A nanobody against the helical face of a zincin-like toxin domain

The starting design was a nanobody set against a helical face of a zincin-like metallopeptidase toxin domain-containing protein from Pseudomonadota. Residues are numbered sequentially along each chain, not by an antibody scheme.

Target: MARANGSGQLLLPENPTVLQVKHELSHYLDFKKMGFEAYRDMGRLGREASVLERLQANRSWSAYTDAERRFSIDYVNRLRGQ

Starting nanobody: QVQLVESGGGLVQPGGSLRLSCVASGFTSTSGTMNWFRQAPGKEREFVAGVLLLLGITYYADSVKGRFTVSRDDAKNTVYLQMNSLKPEDTGVYYCKRYDKASGSSLWGQGTQVTVSS

Here is the predicted structure of the unmutated complex.
């Protein structure tokens, strides 16, 4: 299971999907470009929203399955509802 | 060409307020972050506050929560840092830093001096 923990570590399951890899790479790029303190203080919602923003802007977005796209969007929406 | 320009710094007494501006030009995208950092003499640059530009989600270092507020004026391509209840430890050069996801680059402004002193 891919996840973000605020430190910028790339955490992937044994057999990740392309979306899972891109998701974790997006967290890593945000960490690298923003720096530790800003990335940490962005909070879980901010970090996940930033990933979704990059995924949706990438031309690969249309190539994912409907289920994959919906899962990605629903995850961020659930965090917003908290 | 891309450019970030900070302004609004100055000398203020403890308890006072200032509003800093960071004007961005030449960026081709609204995706990314705009963050404020500060550097006191003899110290490393430290994160202060920021915003995820597209969604407007703001976030703050613990030392400034409740006193500082980030806001935007999209028509002017400007991000503001409203600083209230200023303390001597807020003294430093304040920089804005933009992470532009479309280009993958980060850019620093030149900074604006804030001095909080009686």

The nanobody's CDR2 lay across target Met42, Leu45, Gly46, Ala49 and Ser50, and its framework Phe47 rested on target Glu37, Ala38 and Asp41. CDR3 met a more charged patch, including target Asp30, Lys33, Glu53 and Arg54. All structures and binding effects here were computed, not measured, and may be mistaken. Each mutant carried several swaps in the binder and was compared with the parent, the best design up to then.

The mutant L52Y, L54A, Y99K scored far below the parent. The model could not place it reliably, so only the old contacts offered clues. Binder Tyr99 had hydrogen-bonded to target Asp30 and Arg54 and leaned on Lys33 and Met34. A lysine there may have been repelled by the two basic neighbors.

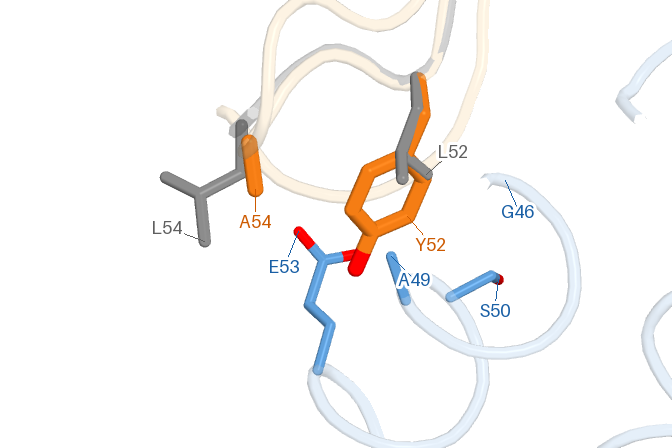
L52Y and L54A, overlaid on the parent's pose near target Ala49, Ser50 and Glu53, with old side chains gray, new ones orange and target residues blue. Here and below, any dashes link polar atoms that lie close in one sampled model; some don't hold up in repeat predictions, and the text doesn't count them.

K97R, K101S, G104K and S106A brought a large predicted loss and no dependable pose. Serine could not keep binder Lys101's salt bridge to target Glu53, and the other swaps altered residues hydrogen-bonded to target Lys33. Positive charge at binder 104 was plausibly unwelcome there.

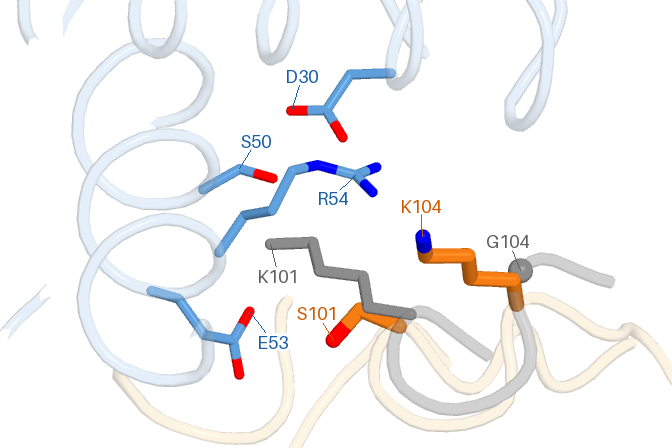
K101S and G104K with target Asp30, Ser50, Glu53 and Arg54.

With S31I, N35G, L55D and Y99P, predicted affinity fell sharply and the pose became uncertain. Aspartate put a charge where binder Leu55 had covered nonpolar target Ala49. Proline removed the ring at binder 99 and would also have constrained the CDR3 backbone.

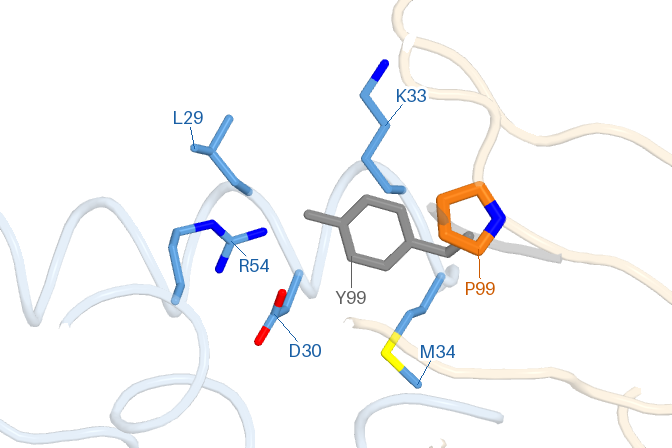
Y99P, overlaid on the parent's pose near target Asp30, Lys33, Met34 and Arg54.

The combination G32R, T33F, L55I, Y59W was far less likely to bind, by the model, which found no convincing placement. Binder Thr33 and Tyr59 had both touched target Met34, and enlarging them together may have crowded it.

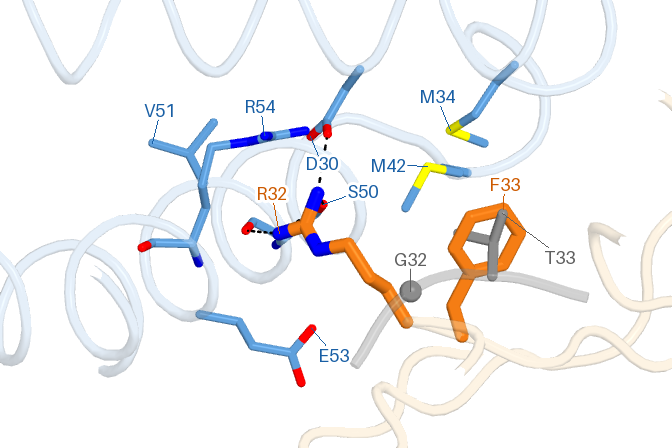
G32R and T33F with target Met34, Ser50, Glu53 and Arg54.

L52I, Y59S and G104R gave a mutant expected to be a much weaker binder, again without a settled pose. Serine was too short to replace binder Tyr59 against target Met34, Asp41 and Met42, and arginine brought positive charge toward target Lys33.

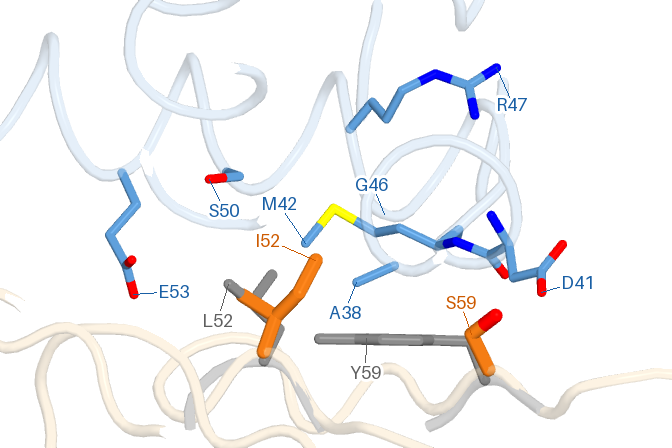
L52I and Y59S, overlaid on the parent's pose near target Asp41, Met42 and Ser50.

For T33E, L55V, I57L and Y99V, the predicted loss was large and no reliable complex emerged. Glutamate placed a charge beside target Met34, while the short valines may have failed to reach target Ala49 and Met34.

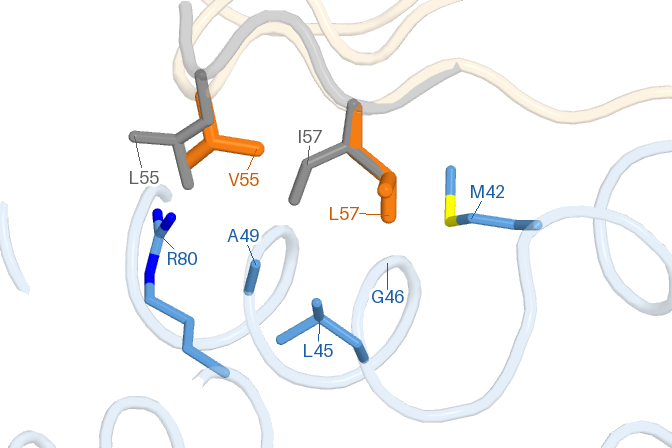
I57L and L55V, overlaid on the parent's pose near target Leu45, Gly46 and Ala49.

G32A, K101F and A102V raised predicted affinity greatly. Binder Lys101 had paired with target Glu53 but had also sat near the like charge of Arg54. Phe101 instead packed against target Ser50 and Glu53 and made a backbone hydrogen bond with Arg54. Binder Val102 reached target Glu53 and Ala57, where alanine had made no lasting contact, while binder Ala32 stayed clear of the target. Added packing and relief of repulsion probably outweighed the lost salt bridge, though no swap was tested alone. This mutant became the parent.

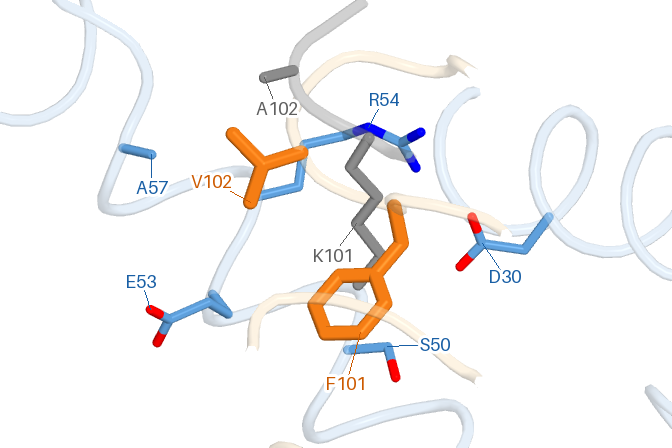
K101F and A102V with target Ser50, Glu53, Arg54 and Ala57.

L52I, L55F, I57D and V102N scored far below the new parent and could not be placed with confidence. Binder Ile57 had packed against target Leu45, and binder Val102 against target Ala57. Polar replacements probably suited these nonpolar partners poorly.

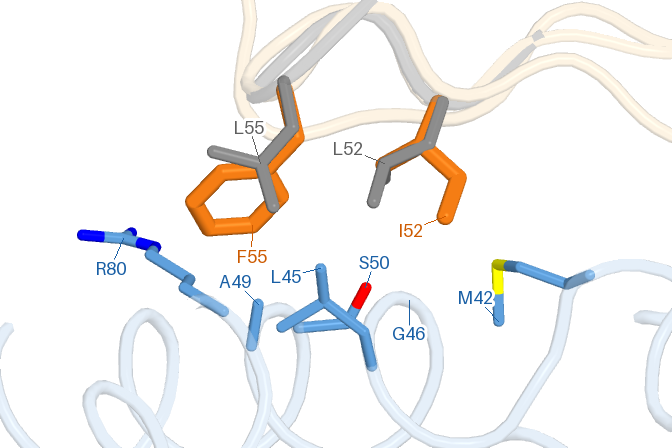
L55F and L52I, overlaid on the parent's pose near target Met42, Leu45, Gly46 and Ala49.

L54K, I57V, Y99L and G104N produced a clear predicted gain. Binder Leu99 gave up tyrosine's hydrogen bonds but kept the packing on target Lys33 and Met34, and binder Asn104 took over hydrogen bonding to target Arg54. The two positions seemed to divide the work tyrosine had done. Binder Val57 touched target Ala49 as well as Leu45, and binder Lys54 and Ala32 gained backbone hydrogen bonds with target Glu53. All four swaps were carried forward.

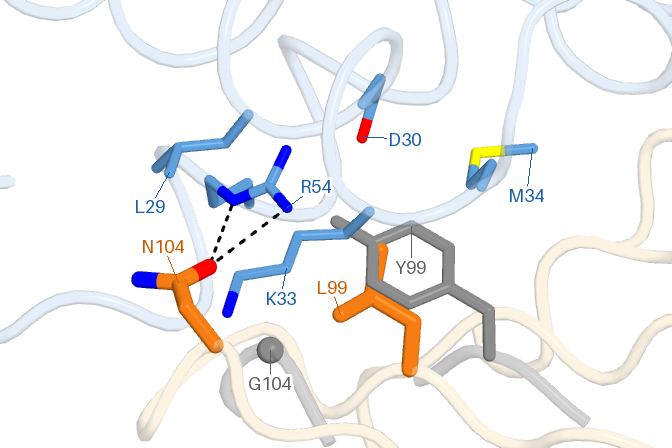
Y99L and G104N with target Asp30, Lys33, Met34 and Arg54.

Predicted affinity dropped steeply with N35G, L52I, L53M and L99R, and the pose was unresolved. Arginine put a positive charge against target Lys33 and Met34. Isoleucine, which branches nearer the backbone, may also have fitted target Ala49 and Ser50 less well than binder Leu52.

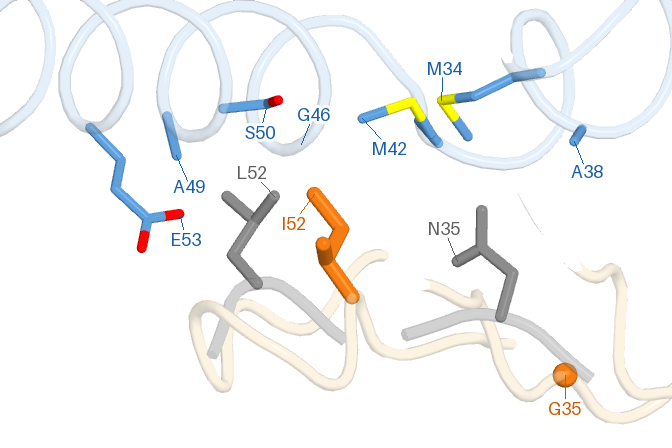
L52I and N35G with target Met34, Ala38, Ala49 and Ser50.

The mutant L52F, L53A, V57F, F101W was expected to bind much more weakly. No trustworthy pose was found, but three contacting side chains had grown. The helix surface around target Leu45, Ala49 and Glu53 may have lacked room for them all.

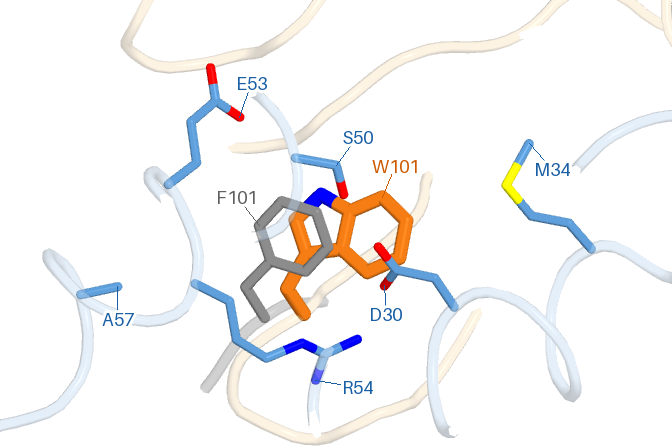
F101W with target Ser50, Glu53 and Arg54.

A32V, L52K, L53I and F101L made binding far less likely, by the model. Binder Lys52 formed a salt bridge with target Glu53, but binder 32 and 54 lost their backbone hydrogen bonds to that residue. Binder Leu101 no longer packed on target Glu53 and Arg54, and binder Leu55 slipped off target Ala49 and Leu52. The new ion pair apparently could not repay the lost fit.

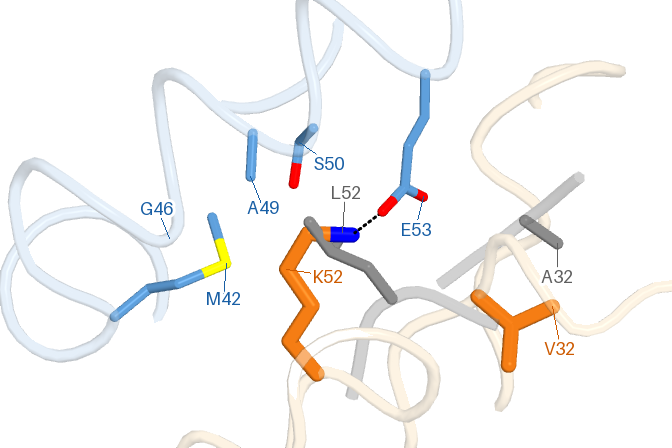
L52K and A32V with target Gly46, Ala49, Ser50 and Glu53.

A large predicted loss followed L55N, Y59H, L99W and F101Q, with no secure placement. Binder Leu55 had lain against target Ala49, Leu52 and Glu53, its backbone bonding to Glu53 and Arg80. Amides at binder 55 and 101 probably gave up useful nonpolar surface, and tryptophan may have been too bulky at 99.

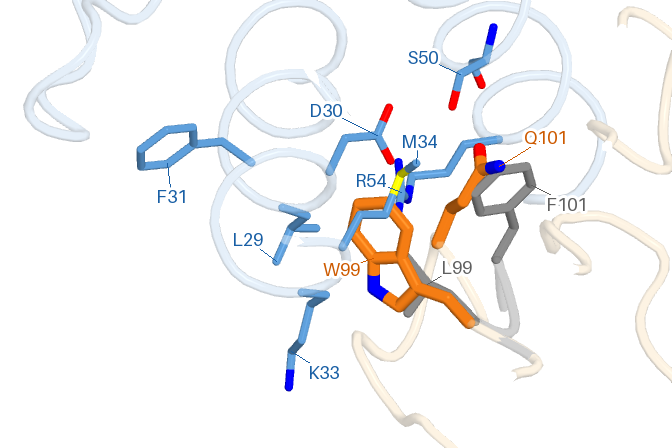
F101Q and L99W, overlaid on the parent's pose near target Lys33, Met34 and Arg54.

T30S, T33A, N104D and S106F scored clearly above the parent. Binder Asp104 turned the hydrogen bond with target Arg54 into a salt bridge and kept its backbone bond to Lys33. Binder Phe106 packed on target Lys33, whose long hydrocarbon stem suits a ring, where serine had no persistent contact. Binder Ala33 drew back from target Met34 as binder Phe101 reached it, and binder Ser30 remained peripheral. The four swaps together made the next parent.

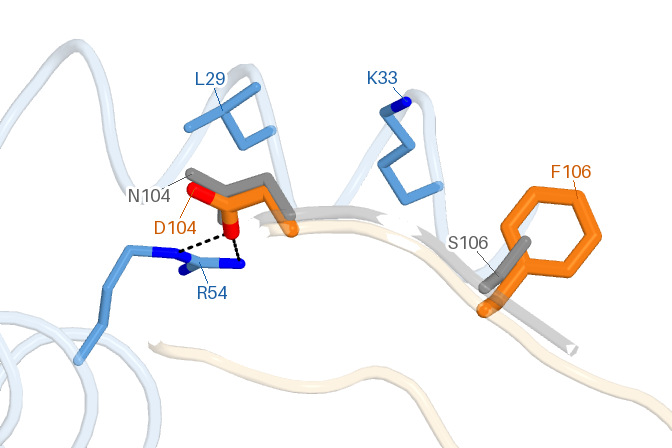
N104D and S106F with target Leu29, Lys33 and Arg54.

With A32N, V57F and F106D, the design was expected to be a far weaker binder. Binder Asp106 only grazed target Lys33 despite their opposite charges. Binder Phe57 touched target Gly46 in place of Ala49, and binder Leu55 lost its backbone bonds to target Glu53 and Arg80, suggesting that the ring displaced CDR2. Binder Glu46 also came near the like charge of target Glu37.

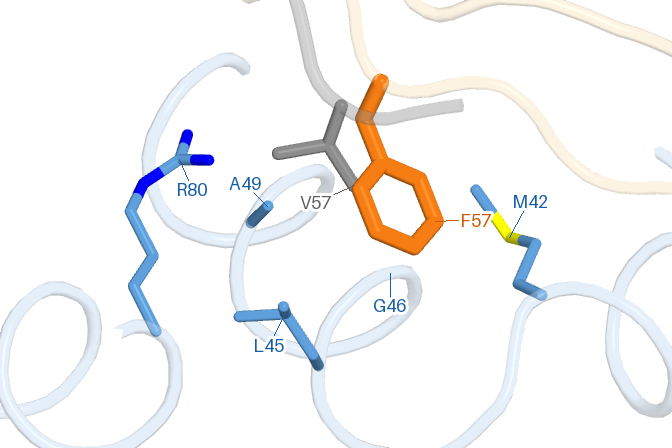
V57F with target Leu45, Gly46, Ala49 and Arg80.

G56D, Y59R, V102T and F106I lowered predicted affinity greatly. Binder Arg59 hydrogen-bonded to the backbone of target Met42, and binder Asp104 added a salt bridge to target Lys33. However, binder Thr102 scarcely reached target Ala57, and binder Phe47 lost its packing and backbone bond to target Glu37. Those losses may have outweighed the added polar contacts.

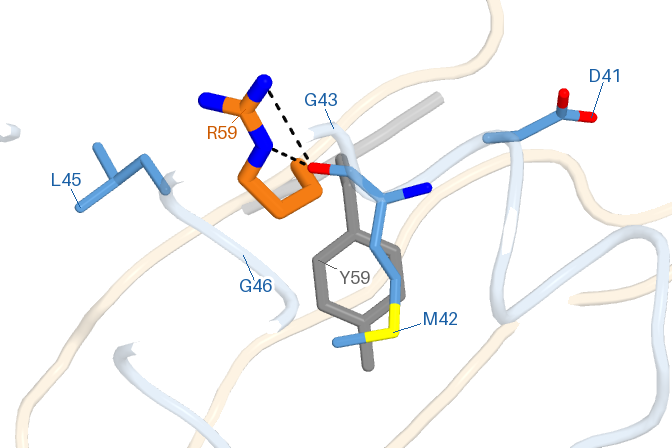
Y59R with target Asp41, Met42 and Gly46.

The swaps L53F, L55K, Y59F and V102M yielded a plain predicted loss. Binder Phe59 and Met102 kept their partners, target Met42 and Ala57. Binder Lys55 gained a hydrogen bond to target Gln56 but lost the packing on Ala49 and the backbone bonds to Glu53 and Arg80, a likely source of the decline.

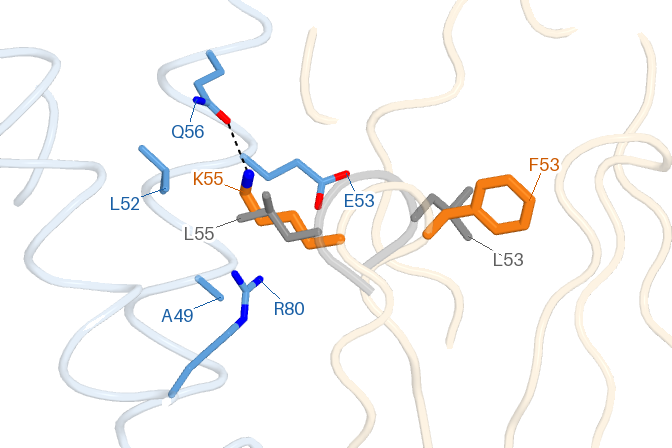
L55K and L53F with target Ala49, Leu52, Glu53, Gln56 and Arg80.

Y59H, L99Y and F101R scored far below the parent and left the pose in doubt. Arginine returned positive charge beside target Arg54 and removed a ring spanning target Met34, Glu53 and Arg54. Tyrosine at binder 99, tolerated at the start, may no longer have fitted the remodelled CDR3.

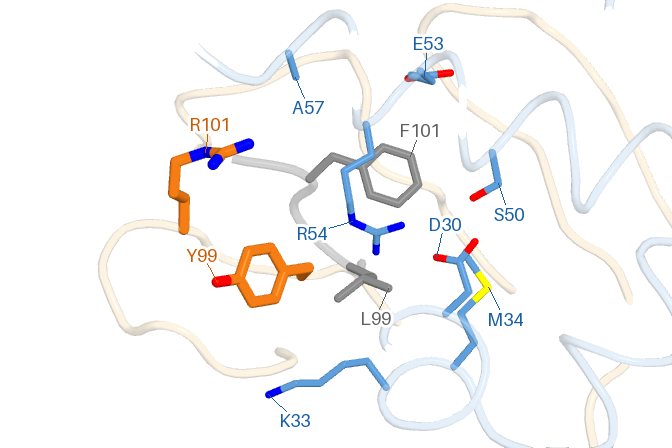
F101R and L99Y, overlaid on the parent's pose near target Lys33, Met34, Glu53 and Arg54.

The best design overall combined T30S, G32A, T33A, L54K, I57V, Y99L, K101F, A102V, G104D and S106F. It scored far above the start, and its interface was modelled with confidence.

Final nanobody: QVQLVESGGGLVQPGGSLRLSCVASGFTSSSAAMNWFRQAPGKEREFVAGVLLKLGVTYYADSVKGRFTVSRDDAKNTVYLQMNSLKPEDTGVYYCKRLDFVSDSFLWGQGTQVTVSS

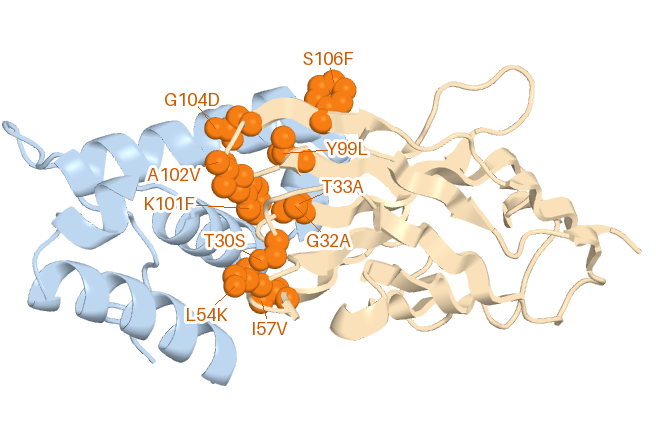
The whole final complex, with the target pale blue, the binder pale orange and side chains that differ from the start as orange spheres.

Because swaps came in groups, the preferences at single positions remained inferences. In the binder's CDR3, the predictions favored nonpolar cover for a largely charged patch: Leu99 on target Lys33 and Met34, Phe101 on target Met34, Glu53 and Arg54, Val102 on target Ala57, and Phe106 on target Lys33. Charge was favored at binder 104, as an aspartate facing target Arg54.

In the binder's CDR2, they favored Leu52, Leu55 and Val57 along target Leu45, Ala49, Ser50 and Leu52, with binder Tyr59 on target Met42. Every mutant that altered binder 52, 55 or 59 scored below its parent. The best design also kept binder Phe47 against target Glu37, and backbone bonds from binder 32, 54 and 55 to target Glu53. The predictions argued against adding positive charge at binder 99, 101 or 104, placing large rings at 52, 55 or 57, and giving up close packing for a new polar contact.